The target was a DUF3598 domain-containing protein from Alphaproteobacteria.

Target sequence: MTDDFLIGQRLPLLAKHAGVWTGTYTFVTPKLEVLDRYDFRIDVSFPQDGLGRRTYRQESDYLWPDGRTQSLVFEGVLEGEEIVFDNGRIAGRMRALDDRTLYLTFGFTAQPGVEVCEMLQLSADGLSRARTWHWFRDERLFQITLVDERREGAA

Starting nanobody, numbered sequentially: QVQLQESGGGLVQPGGSLRLSCAASGSISRFYQMGWYRQTPGNQRELVATITSGGSTKYADSLKGRFTISRENAENTVYLQMNSLKPEDTAIYYCKYTPTPNLLLGNDYWGQGTQVTVSS

Modelled complex:
Amino acid sequence: MTDDFLIGQRLPLLAKHAGVWTGTYTFVTPKLEVLDRYDFRIDVSFPQDGLGRRTYRQESDYLWPDGRTQSLVFEGVLEGEEIVFDNGRIAGRMRALDDRTLYLTFGFTAQPGVEVCEMLQLSADGLSRARTWHWFRDERLFQITLVDERREGAA
Amino acid sequence: QVQLQESGGGLVQPGGSLRLSCAASGSISRFYQMGWYRQTPGNQRELVATITSGGSTKYADSLKGRFTISRENAENTVYLQMNSLKPEDTAIYYCKYTPTPNLLLGNDYWGQGTQVTVSS
């Protein structure tokens, strides 16, 4: 209850993203050649950490067509009207651009020339998300990620 | 787990040719990138060439026309054909396997390297 209230107050669009999403990532070159495609299940929540701070938590499970799996936990801290990510390997920020669009940017400590920009938009009924990632190396686009996802249980 | 086995390095005279191979085994993804990097003492590994599972290639600008990366159909093996070798090409050559272009996942695999020496 208290988690949703504070997120709903400061970053109300993000509060609507809570819950479980399933879908497929597709990675392509700028010329649309497929580099990778795999399925995911993502659980989004807003827990309080051990320092009393409100956080964004994304628990992701990935499954490749060949049966390989991997899991990832992606976490950030609510600061004002943004989520800030900094785990020593990945640094970034998430904010709302408008009433429908969340915007994320990330960099990587070990890859200082690489930056990712991601846009996330909810459908009007709240049951689908469209996400697009643009990957830059030294300010040049080198790959694109396309995401098609639905809230778990939606038809 | 992915294991990489490199072969084909050795001593060659200037102007000669070598063919390196790298076989990937284990839990190999359907979509992947493999490539070759090289390293001289005291320097960072530098890109030589990459190839994706879909066949797209990329080369370091300085090696254009002399080196060719290729892959075997139905195998997880890549080759680096090195022609017109120069003393400056002397280095340890490393195979790299990247199971996904998603750097958030952080899973690159490297071979142990194979020495290429170009000397009179």

All structures and outcomes here were computed by a prediction model, and none was measured in the laboratory.

The first variant carried T100→S in the binder's CDR3, where threonine had hydrogen-bonded to target D36. Predicted affinity increased, and the replacement was kept. Serine only grazed D36, and binder L105 lost contact with target L72, so the contacts did not explain the gain.

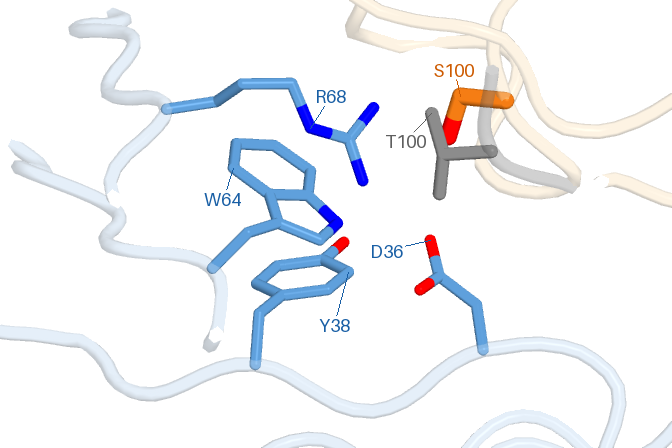
T100→S near target D36, Y38, W64 and R68, with the old side chain gray, the new one orange and target residues blue. Here and below, any dashes link polar atoms that lie close in one sampled model; the discussion ignores those that don't recur across predictions.

G106→E replaced a CDR3 glycine that had no stable target contact. The variant underperformed heavily in silico and could not be placed reliably on the target. The loop, as it then stood, may have needed glycine's flexibility or been unable to accommodate the charge.

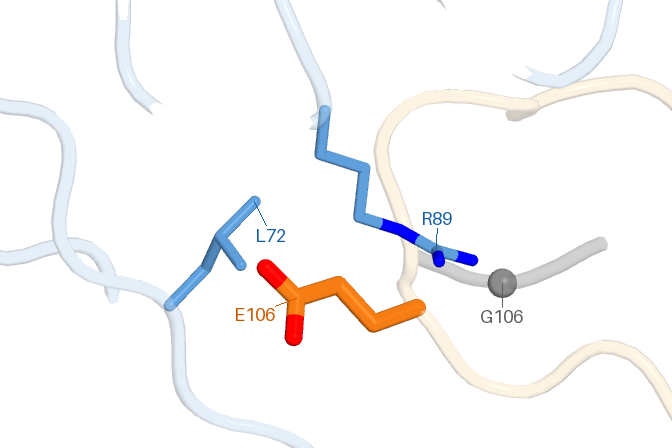
G106→E with target L72 and R89.

Next, G106→E was paired with L104→F. Binder L104 had rested against target I90, F106, F108 and W133, with a backbone hydrogen bond to R89. Predicted affinity fell far below that of the best design so far, and no dependable pose emerged. Glutamate alone had done the same, so little could be inferred about phenylalanine.

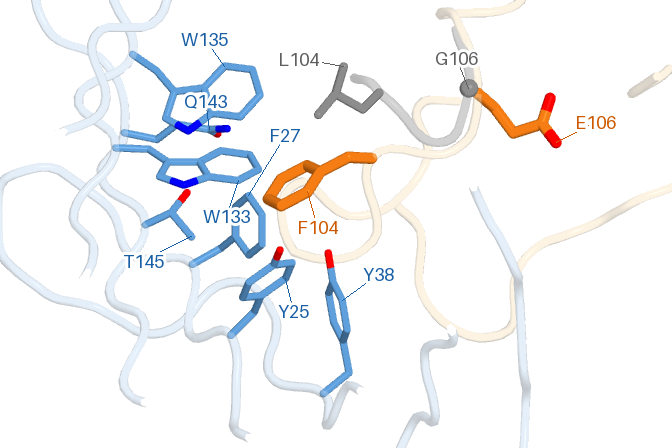
L104→F and G106→E laid onto the earlier pose, with target F27, Y38, W133 and W135.

Y32→F altered a CDR1 residue that brushed target L35, and G106→N accompanied it. Predicted affinity was essentially unchanged, and neither was retained. F32 settled against L35 and N106 against target R89, suggesting that position 106 did not strictly require glycine.

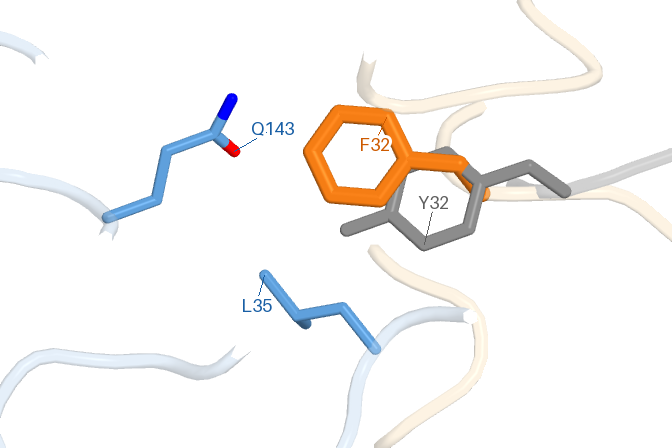
Y32→F with target L35 and Q143.

Another variant combined I28→S in CDR1 with L104→F and N107→D in CDR3. Of the old residues, only L104, in its hydrophobic pocket, had steadily touched the target. The variant outperformed the best design so far in silico, and all three replacements were carried forward. F104 kept leucine's contacts and added target F74, V116 and W135. D107 formed a salt bridge with target R89, while S28 made no steady contact. Fuller pocket filling and charge pairing were both plausible causes, but could not be separated.

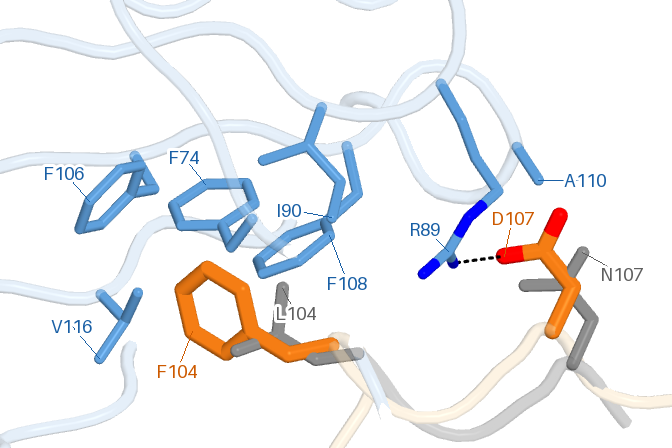
L104→F and N107→D with target F74, R89, I90, F106, F108 and V116.

L103→P was then tested with F104→L. Binder L103 had contacted target F108, Q111, V114 and W135 beside the pocket holding F104, and both residues had backbone hydrogen bonds to R89. Predicted affinity decreased, so the pair was dropped. Both bonds disappeared, as did the one between binder N102 and target Y38, and L104 touched only target L72 and F108. Because leucine had previously sat well at 104, proline may have distorted the loop.

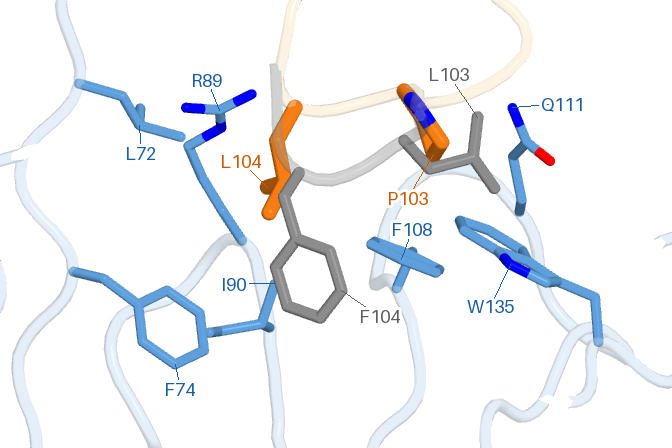
L103→P and F104→L with target L72, R89, F108 and W135.

N102→Y and L103→F enlarged adjacent CDR3 residues. Asparagine had lain against target F27 and hydrogen-bonded to Y38, while leucine had touched the patch around target F108 and W135. The variant badly underperformed in silico, yielding no trustworthy pose, and was discarded. Crowding or loss of the Y38 bond could have been responsible.

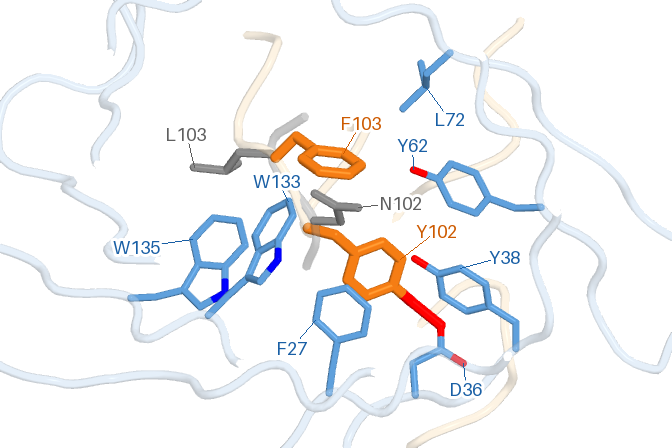
N102→Y and L103→F with target F27, Y38, W133 and W135.

N102→L alone changed the binder's partner for target F27 and Y38. A large decrease in predicted affinity followed, with no reliable placement. Leucine is close to asparagine in size but its side chain cannot hydrogen-bond, suggesting that this site needed a polar group despite its aromatic surroundings.

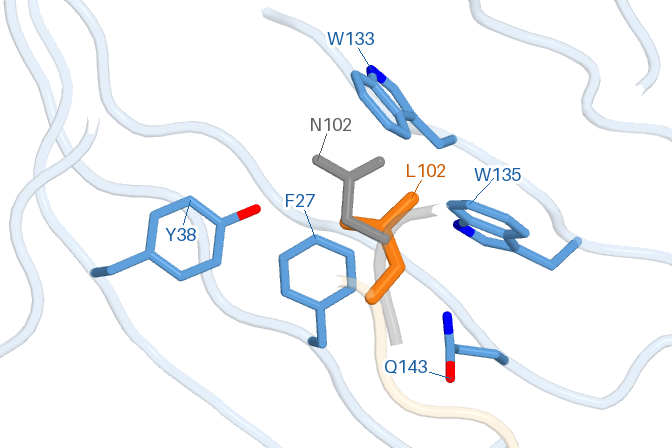
N102→L with target F27, Y38 and W133.

L103→N made the opposite exchange at the binder residue facing target F108, Q111, V114 and W135. Predicted affinity dropped sharply, and the pose was uncertain. An amide was probably a poor match for this mostly hydrophobic patch.

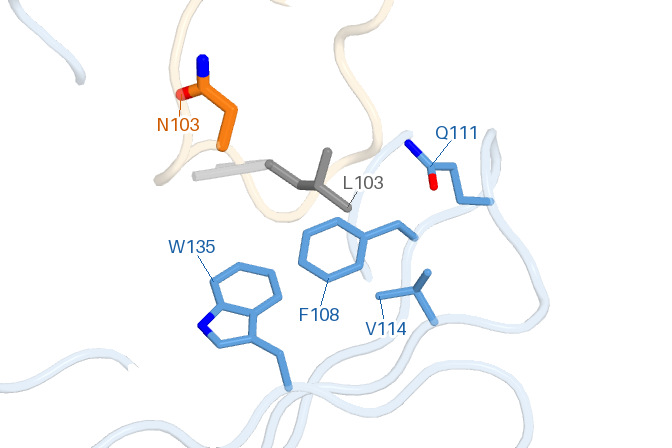
L103→N laid onto the earlier pose, with target F108, Q111, V114 and W135.

In Y32→I with G106→W, the binder's tyrosine had rested on target L35 and its glycine had just reached R89. This variant underperformed in silico and was not kept. The binder adopted a different pose, with I32 still on L35 but W106 on target F108, Q111, V114 and W135. Tryptophan may have competed for the patch that binder L103 had occupied.

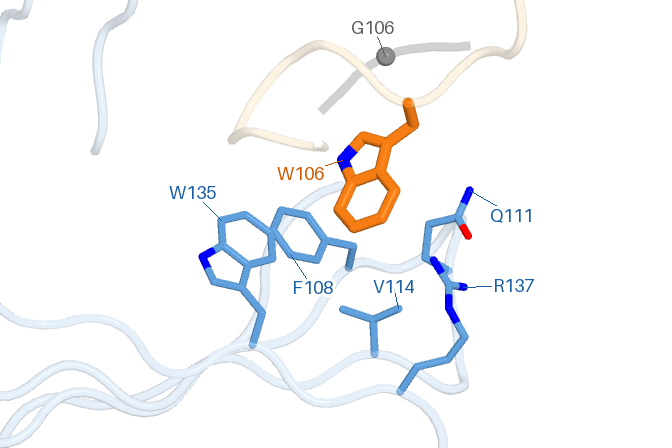
G106→W with target F108, Q111, V114 and W135, the old binder laid onto the new pose.

F104→W and G106→N changed the binder's pocket-filling ring and the glycine near target R89. Predicted affinity decreased greatly. N106 lay against R89, and W104 stayed in the pocket but lost target V116 and W135. Binder R30 and Y32 also lost contacts. Since N106 had been tolerated in an earlier background, an oversized indole was the likelier cause.

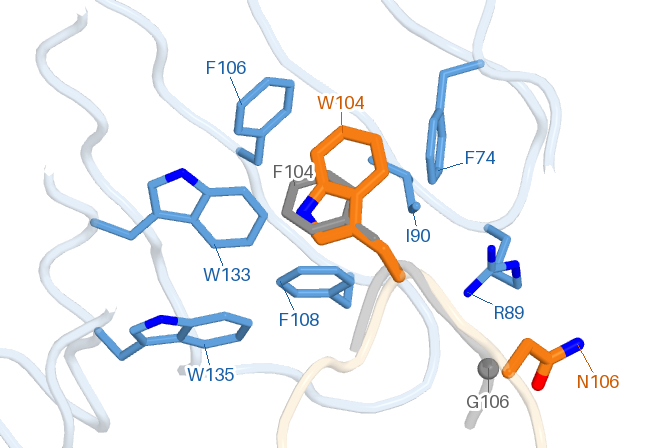
F104→W and G106→N with target F74, R89, I90, F106 and W135.

L103→F was next tested alone, at the binder position touching target F108, Q111, V114 and W135. It performed on a par with the best design so far in silico and was not adopted. Phenylalanine reproduced leucine's contacts, including the backbone bond to R89. The patch apparently accepted either hydrophobe, which pointed to N102→Y as the problem in the earlier pair.

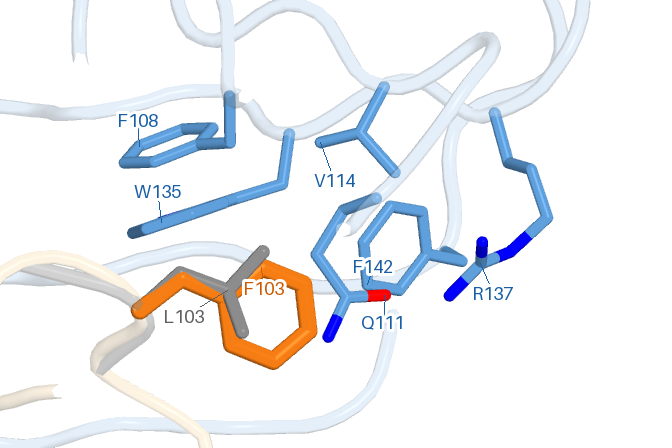
L103→F with target F108, Q111, V114 and W135.

T98→K and G106→E were introduced together in CDR3. Threonine had made no stable target contact, and glycine had only skimmed target R89. Predicted affinity increased, and both were kept. E106 formed a salt bridge with R89, while K98 stayed off the target. In CDR1, S27 gained a hydrogen bond to target R68 and S28 engaged P65 and D66, as R30 left W64 and the like-charged R68. Glutamate had fared poorly before, so its effect probably depended on K98 or on the replacements retained since then.

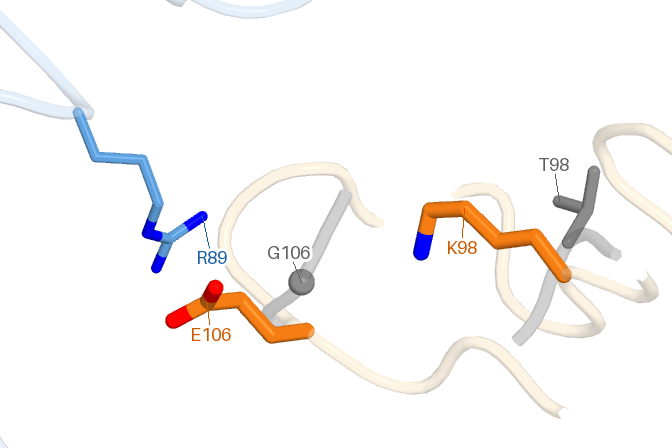
T98→K and G106→E with target R89.

G26→S in CDR1 and Y109→N in CDR3 replaced residues that had lightly touched target D66 and R68, respectively. The variant underperformed the best design so far in silico and was set aside. Neither new residue held a contact, and binder S27 and S28 lost their interactions with target P65, D66 and R68. One or both old residues may have helped position CDR1.

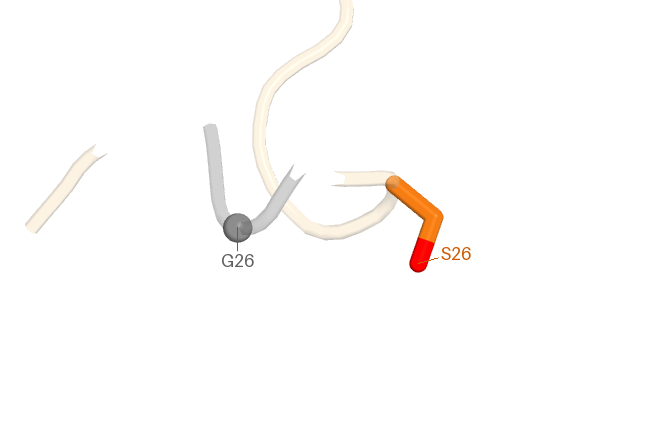
G26→S, with the old binder laid onto the new pose and no target residue close enough to draw.

T52→D in CDR2 came with P101→H in CDR3. Threonine had grazed target R137, and proline had contacted F27 and D36, with a backbone hydrogen bond to Q143. An increase in predicted affinity resulted, and both were retained. H101 kept F27 and the backbone bond, and packed against target L35 and Q143 in place of D36, which binder S29 now leaned on. D52 still only grazed R137. The histidine's packing offered the more visible explanation, although charge attraction at 52 could also have contributed.

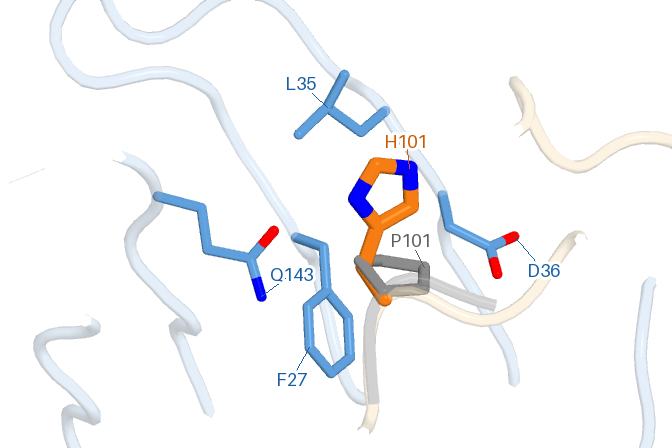
P101→H with target F27, L35, D36 and Q143.

S29→Y was combined with N102→H. Binder S29 had hydrogen-bonded to target D36, W64 and R68, and N102 had bonded to Y38 while touching F27 and W133. The variant underperformed by a wide margin in silico, with no credible pose. Either ring might have disrupted a closely fitted polar site, and their effects were not isolated.

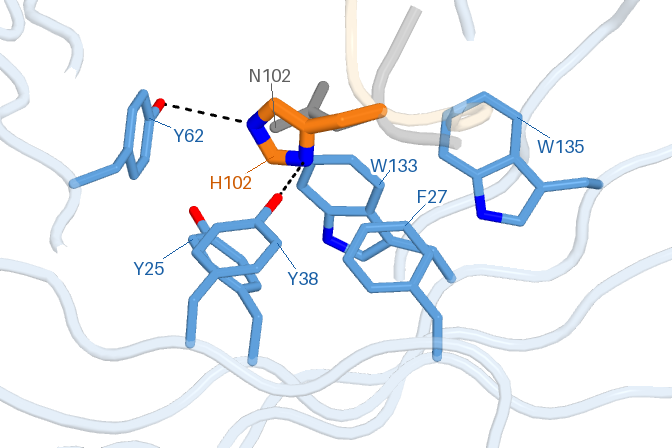
N102→H with target F27, Y38, W133 and W135.

The best design overall carried I28→S, T52→D, T98→K, T100→S, P101→H, L104→F, G106→E and N107→D. Its predicted affinity was far above that of the start, and its interface was modelled with confidence.

Final sequence: QVQLQESGGGLVQPGGSLRLSCAASGSSSRFYQMGWYRQTPGNQRELVATIDSGGSTKYADSLKGRFTISRENAENTVYLQMNSLKPEDTAIYYCKYKPSHNLFLEDDYWGQGTQVTVSS

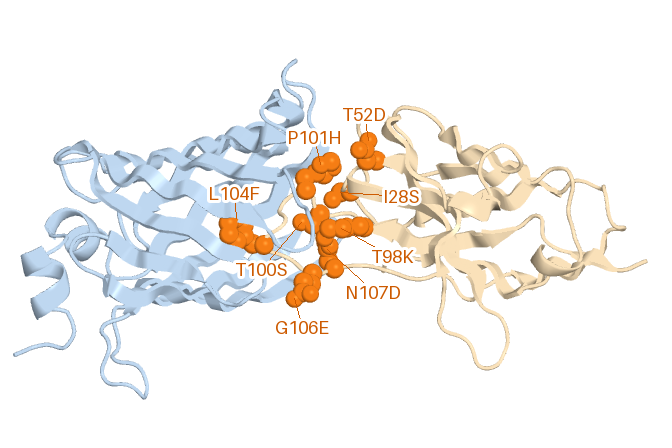
The final complex, with the target pale blue, the binder pale orange and side chains differing from the start as orange spheres.

Overall, the predictions favored a hydrophobic CDR3 tip against the target's aromatic-rich strands, flanked by polar contacts. Binder position 104 was best served by phenylalanine in the pocket around target F74, I90, F106 and W133. Position 103 suited leucine or phenylalanine against target F108 and W135, and both positions made backbone bonds to R89. Binder L105, never varied, rested on target Y62, W64 and L72. Position 102 favored asparagine, bonded to target Y38, and histidine at 101 fitted against F27, L35 and Q143. An acidic residue at 106 or 107 could pair with target R89, although E106 helped only in a later combination. In CDR1, serines at 27 to 29 supplied hydrogen bonds to target D36, W64, D66 and R68.

The predictions disfavored leucine at binder position 102 and asparagine at 103. Less certainly, because they were tested only in combination, they also argued against rings at 29 or 102, proline at 103, tryptophan at 104 or 106, and replacing G26 and Y109 together.